# Reading a Binding Site One Change at a Time: F5/8 Type C Domain from *Palpitomonas bilix*

Target, F5/8 type C domain-containing protein from *Palpitomonas bilix*: MTDLAEASAGGSIVMATSSDPRHPPQNIIDGHENTFWLTTGLFPQEFIIAMPQTVKLSVVKTYTVNVKKLEFECCDGAQPVNFERVFEHVSTSDQGGKIQREVHKMTARQCKFLRFTITAAFDNFAAVHMIKVEGTPA

Starting binder, a 68-residue minibinder: QEEEPFDFELVAEEFIERILKRFLSRYKGKNVTIEFEFYPIDENEAELYIWIYADGVEVDFYELNFRR

Every effect on binding described here is the output of a structure prediction model; no laboratory test stands behind any of it, nor behind the structures.

What does the site offer? On the target, a strand running I13 to A16 leads into a loop, T17 to S19. Nearby lie L42 to E46, the Q79 to V81 loop, and three charged residues: E46, E71 and R115. The starting binder meets this surface with its first loop, helix 1 and strand 3. Its F15 and L64 pack against the target's T17, its R18 pairs with the target's E46, and its strand 3 forms backbone H-bonds with the target's V14 and A16.

Each candidate below changes the current lead, which at first is the starting design. A candidate that ranks higher takes over as the lead.

## E63P and F66G

What happens when two neighbors in binder strand 3 become proline and glycine?

Result: this candidate is far less likely to bind, by the model, and the starting design stays the current lead. E63 had only slight contact with the target's A16, T17 and S18, while F66 packed on the target's M15. The new complex has no reliable pose, so its contacts can't be read. A likely reason is that proline fits poorly within a strand.

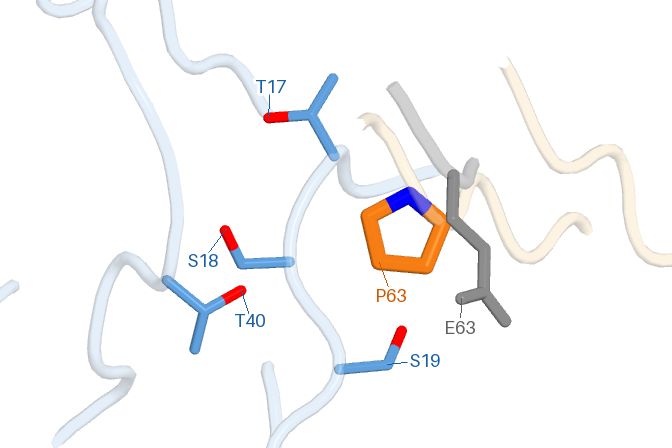
Close-up of E63P near the target's T17, S18, S19 and T40, with the old side chain gray, the new one orange and the target blue. Only one of the repeated predictions is pictured each time, with dashes for its possible hydrogen bonds; the text follows the consensus of the predictions, so the two can differ.

## D7H, L10F and E14W

Can the binder's first loop and helix 1 take three larger side chains at once?

Result: the candidate ranks far lower, so the lead is unchanged. Before, D7 made a backbone H-bond to the target's Q79, L10 packed on Q79 and V81, and E14 packed on V81 and formed a salt bridge with R115. Afterward the model settles on no dependable pose. Added bulk may be the trouble, but the three changes can't be separated.

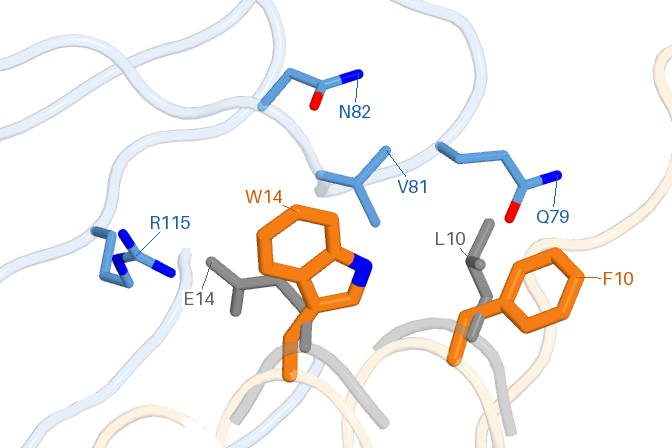
Close-up of E14W and L10F near the target's Q79, V81, N82 and R115.

## E4F and D60N

What if two acidic residues, one in the first loop and one in strand 3, lose their charge?

Result: by the model, this candidate is more likely to bind, and it becomes the current lead. The contacts explain little of this. E4 had an H-bond to the target's Q79, while F4 has no steady contact; N60 still packs on L42, as D60 did. Elsewhere, the binder's R22 gains a salt bridge with the target's E71, but F6 loses its packing on A50 and F113.

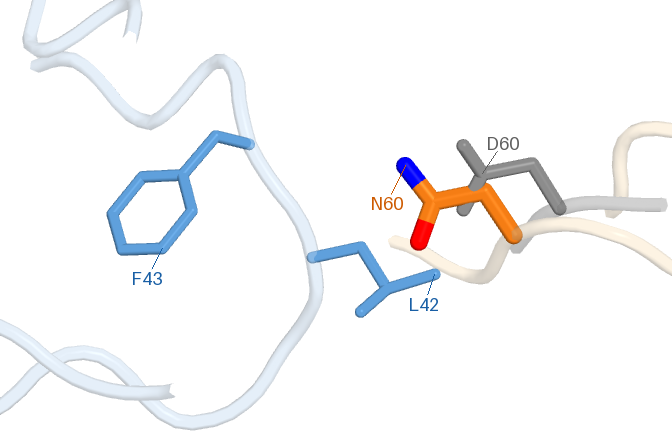
Close-up of D60N near the target's L42 and F43.

## D7N, N65V and R67F

Now one loop residue and two strand 3 residues change together. Does the new lead gain or lose?

Result: it gains; the candidate ranks higher and is carried forward. N7 keeps the backbone H-bond to the target's Q79. V65 keeps its backbone pairing with A16 and trades an H-bond to S19 for packing on A16 and S19. F67 keeps its backbone pairing with V14 and adds packing on I13 and Q26. The binder's F6 also regains A50 and F113. Greater nonpolar contact probably helps, though no single change can claim the credit.

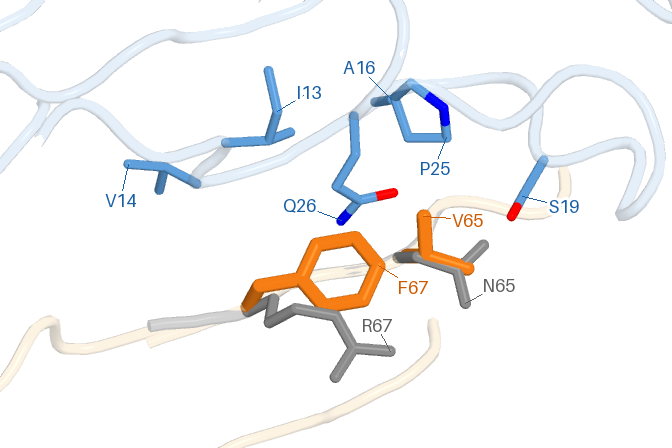
Close-up of N65V and R67F near the target's I13, V14, A16, S19, P25 and Q26.

## E14L, R18S and L64M

How much do two charged residues on helix 1 matter, when strand 3 also swaps leucine for methionine?

Result: the candidate is about as likely to bind as the current lead, which stays. L14 packs on the target's V81 but gives up E14's salt bridge with R115. S18 has no steady contact, so R18's salt bridge with E46 is gone, along with its packing on R115. M64 still packs on M15 and T17. New contacts from the binder's F23, N60 and Y62 to P44, L42 and Q45 may offset the losses.

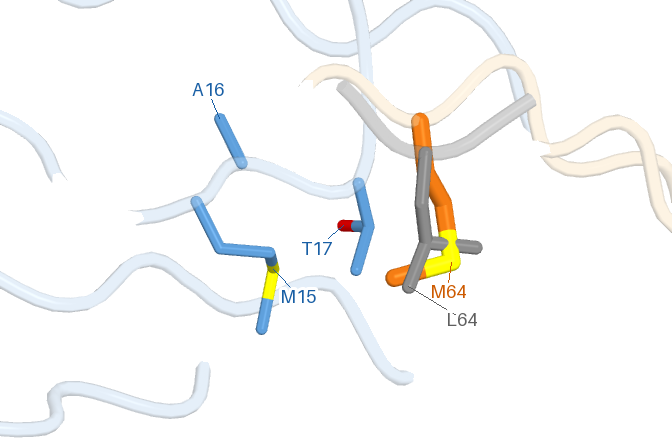
Close-up of L64M near the target's M15, A16 and T17.

## F23Y and V65I

Would a hydroxyl on helix 1 and one extra carbon on strand 3 make a difference?

Result: this one ranks lower, and the lead holds. I65 keeps every contact V65 had with the target's A16 and S19. F23 had slight contact with F43 and P44; Y23 has none that is steady, and the binder's I19 also loses P44. Tyrosine's added polarity may suit this nonpolar patch less well, but the pair was tried together.

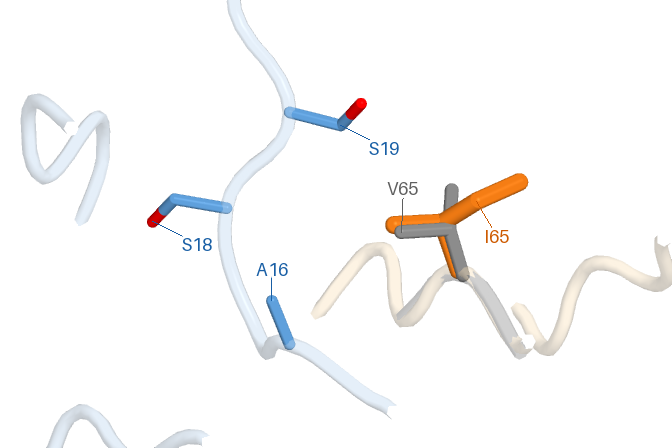
Close-up of V65I near the target's A16, S18 and S19.

## E14H and E63T

What if helix 1 and strand 3 each give up a glutamate?

Result: no real difference, by the model, so the current lead stays. H14 loses the salt bridge with the target's R115 but packs on V81. T63 keeps the same slight contact with A16, T17 and S18. Packing on V81 may make up for the missing charge pair.

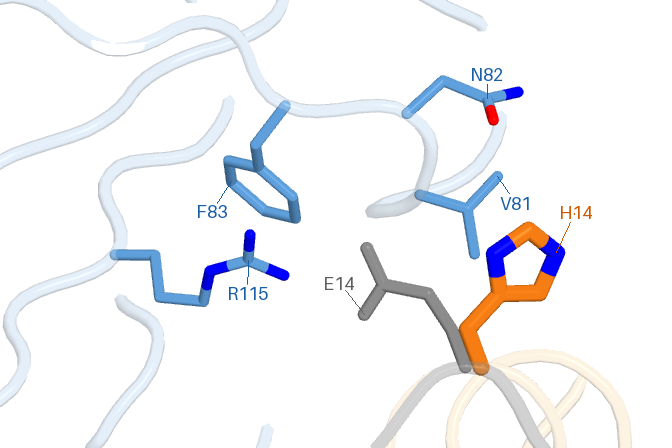
Close-up of E14H near the target's V81, N82, F83 and R115.

## R18F, Y62R and F67K

Suppose helix 1 swaps a charge for a ring, while strand 3 swaps two rings for charges. What then?

Result: the candidate is far less likely to bind, and the lead is kept. R18 had paired with the target's E46, Y62 had packed on T17 and H-bonded to the backbone of P44, and F67 had packed on I13 and Q26. No trustworthy pose replaces them. Charged side chains are probably poor substitutes for aromatic packing here, though the blame can't be divided.

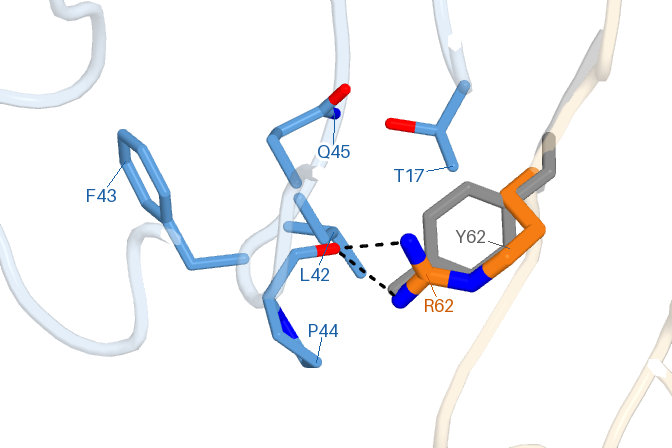
Close-up of Y62R near the target's T17, L42, F43, P44 and Q45.

## F15L and E63R

Can leucine stand in for phenylalanine on helix 1, with arginine at strand position 63?

Result: this candidate ranks far lower, and the current lead remains. F15 packed on the target's T17 and E46; L15 has only slight contact with M15 and E46. R63, like E63, stays at the margin, now near T17, S18 and S19. The binder's I19 loses P44 as well. Leucine's smaller, ringless side chain may fill the space less fully.

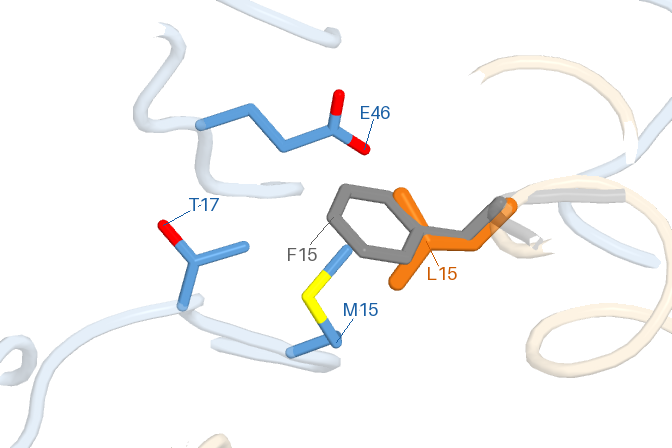
Close-up of F15L near the target's M15, T17 and E46.

## F6Y, E63D and F67E

What do a tyrosine in the first loop and two acids on strand 3 do?

Result: the candidate is less likely to bind, by the model, and doesn't advance. Y6 keeps F6's packing on the target's V14, A50, P80 and F113, and D63 still has only slight contact. E67 keeps the backbone pairing with V14 and gains an H-bond to Q26, but loses the packing on I13 and Q26. A charged side chain is likely a weak match for nonpolar I13.

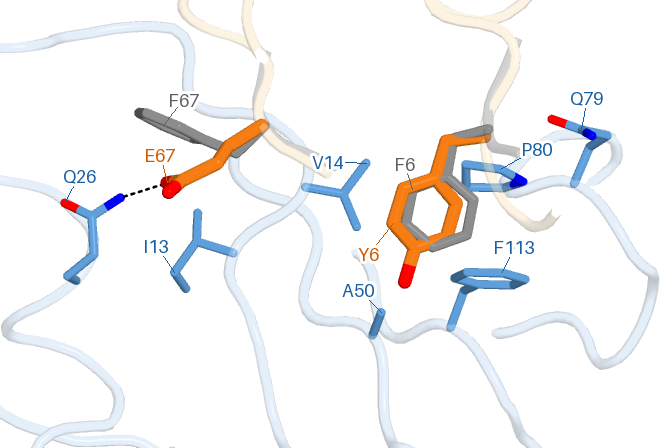
Close-up of F6Y and F67E near the target's I13, V14, Q26, A50, Q79, P80 and F113.

## R18D and V59Y

What if the charge on helix 1 is reversed, and strand 3 gains a tyrosine?

Result: it ranks far lower, leaving the lead in place. D18 forms a salt bridge with the target's R115 but gives up R18's pairing with E46. Y59, like V59, has only slight contact with L42. Losing the E46 pairing can't be the whole story, since S18 lost it too in a candidate that held level. An acid near acidic E46 may add repulsion.

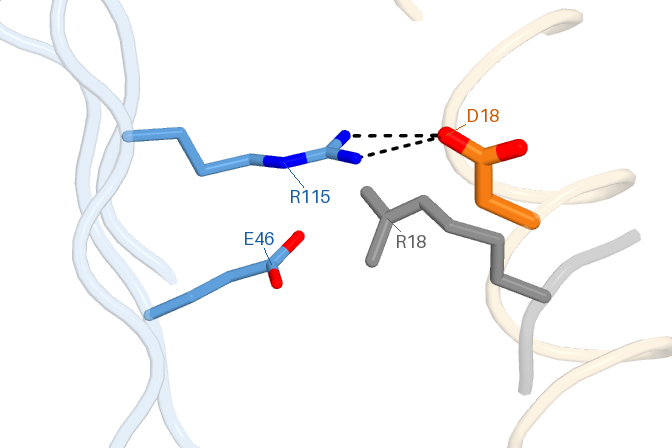
Close-up of R18D near the target's E46 and R115.

## F6S, V11A and R22K

How does the interface respond when two nonpolar side chains shrink and an arginine becomes lysine?

Result: this candidate is less likely to bind, and the current lead stays. S6 and A11 make no steady contact, where F6 had packed on the target's V14, A50, P80 and F113, and V11 on P80. K22 still packs on P44 but loses the salt bridge with E71. Small side chains probably leave this nonpolar surface uncovered.

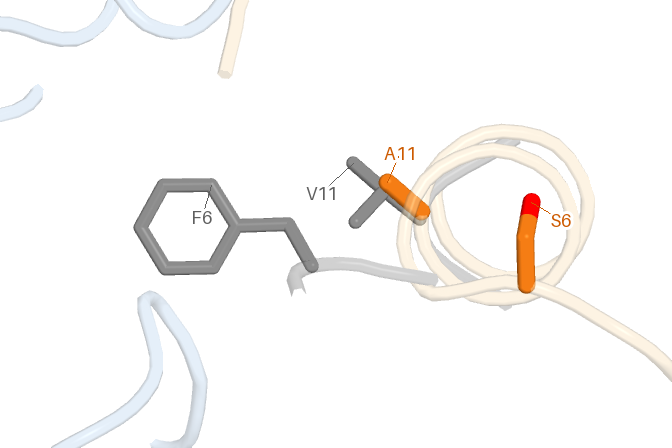
Close-up of F6S and V11A, with the old binder laid onto the new pose and no target residue close enough to be drawn.

## F23N and F67I

Two phenylalanines change, one on helix 1 and one on strand 3. Is either replaceable?

Result: together they make a candidate that ranks far lower, so the lead is unchanged. I67 keeps F67's packing on the target's I13 and Q26 and its backbone pairing with V14. N23 loses even the slight contact with F43 and P44, and the binder's I19 loses P44. Suspicion falls on polar N23, although nothing here isolates it.

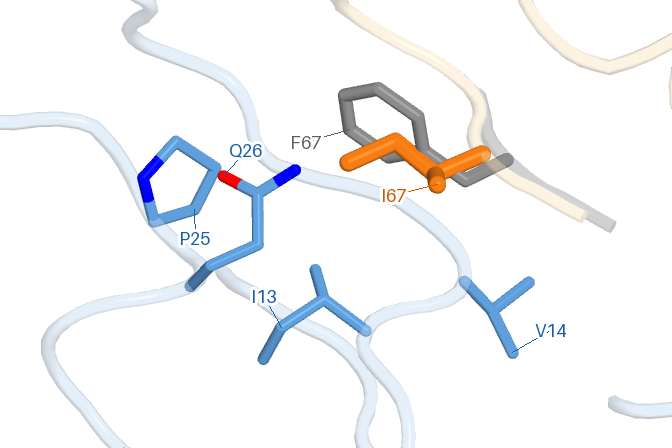
Close-up of F67I near the target's I13, V14, P25 and Q26.

## P5H and F67V

And if position 67 takes a smaller side chain still, with histidine in the first loop?

Result: less likely to bind, by the model; the current lead remains. H5 keeps the backbone H-bond to the target's Q79. V67 keeps its backbone pairing with V14 but no longer packs on I13 or Q26, probably because valine is smaller. The binder's F6 also loses A50 and F113.

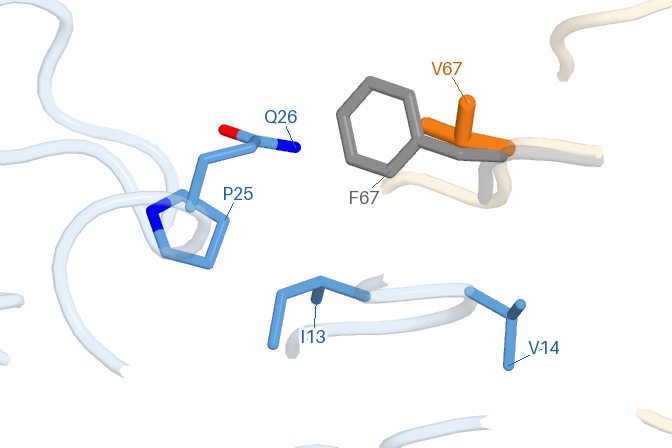
Close-up of F67V near the target's I13, V14, P25 and Q26.

## F6I and L64V

What if two nonpolar residues, one in the first loop and one in strand 3, give way to branched ones?

Result: the candidate ranks higher and becomes the current lead. I6 keeps packing on the target's V14 and P80 but gives up A50 and F113. V64 holds M15 and T17, just as L64 did. The binder's F15 now packs on M15 too, which may help, yet the contacts don't fully account for the gain.

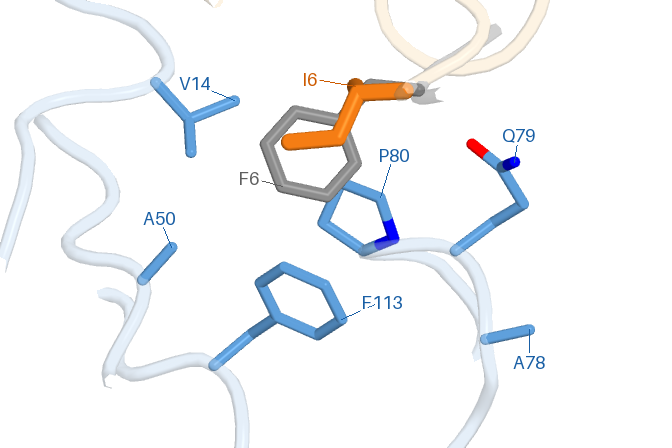
Close-up of F6I near the target's V14, A50, A78, Q79, P80 and F113.

## I6Y and F23H

Does an aromatic ring at position 6 help this lead, with histidine on helix 1?

Result: the pair ranks lower, and the lead stands. Y6 packs on the target's V14 and P80 and adds F113, so more contact there brings no overall benefit. F23 packed on P44, while H23 has only slight contact with it. Histidine's more polar ring may be the poorer partner for proline.

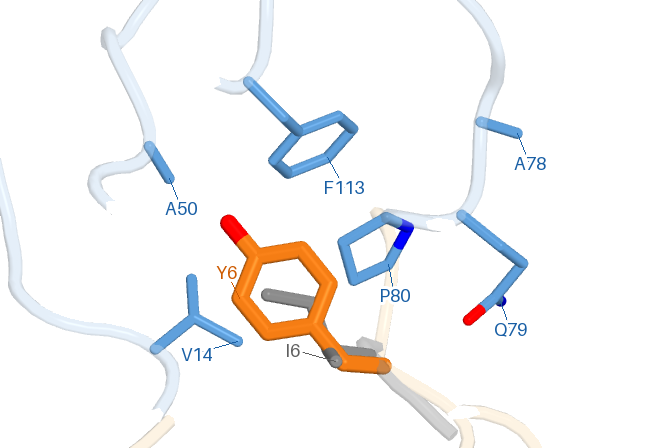
Close-up of I6Y near the target's V14, A50, A78, Q79, P80 and F113.

## E14N and E63R

Finally, can two glutamates be replaced by asparagine and arginine?

Result: the candidate is about level with the current lead, which is kept. N14 loses the salt bridge with the target's R115 but still packs on V81 and H-bonds to its backbone. R63 gains an H-bond to the backbone of S19. These new polar contacts may balance the lost charge pair.

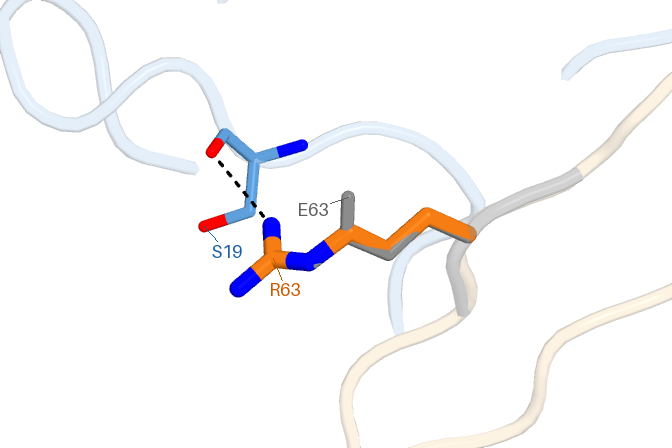
Close-up of E63R near the target's S19.

## The overall best

The best design is the one that introduced F6I and L64V. It also carries E4F, D7N, D60N, N65V and R67F, and the model ranks it far above the start. Whether it binds in reality is unknown.

Final binder: QEEFPINFELVAEEFIERILKRFLSRYKGKNVTIEFEFYPIDENEAELYIWIYADGVEVNFYEVVFFR

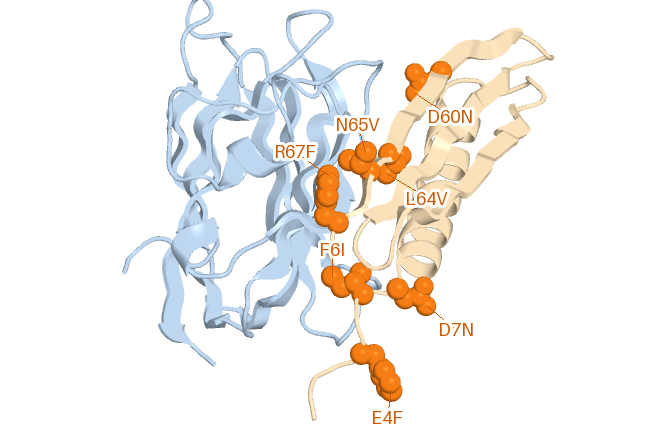
The whole final complex, with the target pale blue, the binder pale orange and the side chains that differ from the start shown as orange spheres.

## What this target wants from a binder

The predictions favor a nonpolar strand 3 on the binder: valine at 64 and 65, and phenylalanine at 66 and 67, against the target's I13 to T17. At 67, glutamate and valine lose packing, and every replacement for phenylalanine sits in a lower-ranked candidate, always beside other changes. Y62 is worth keeping for T17 and P44.

On helix 1, phenylalanine is favored at 15 and 23. Tyrosine, asparagine and histidine at 23 all appear in lower-ranked candidates, though never alone. L10 and V11 cover the Q79 to V81 loop. R22 can pair with E71, and R18 with E46; serine at 18 is tolerated in one combination, but an acid there looks risky.

In the first loop, position 6 seems to want a nonpolar side chain, with isoleucine in the best design and serine or tyrosine only in lower-ranked ones. Backbone H-bonds from 5 and 7 reach Q79.

Positions 14 and 63 look forgiving: leucine, histidine or asparagine at 14, and threonine or arginine at 63, all occur in candidates that hold level. What to avoid, then, is proline within strand 3, charge in place of the aromatic residues there, and small or polar side chains where the target is nonpolar.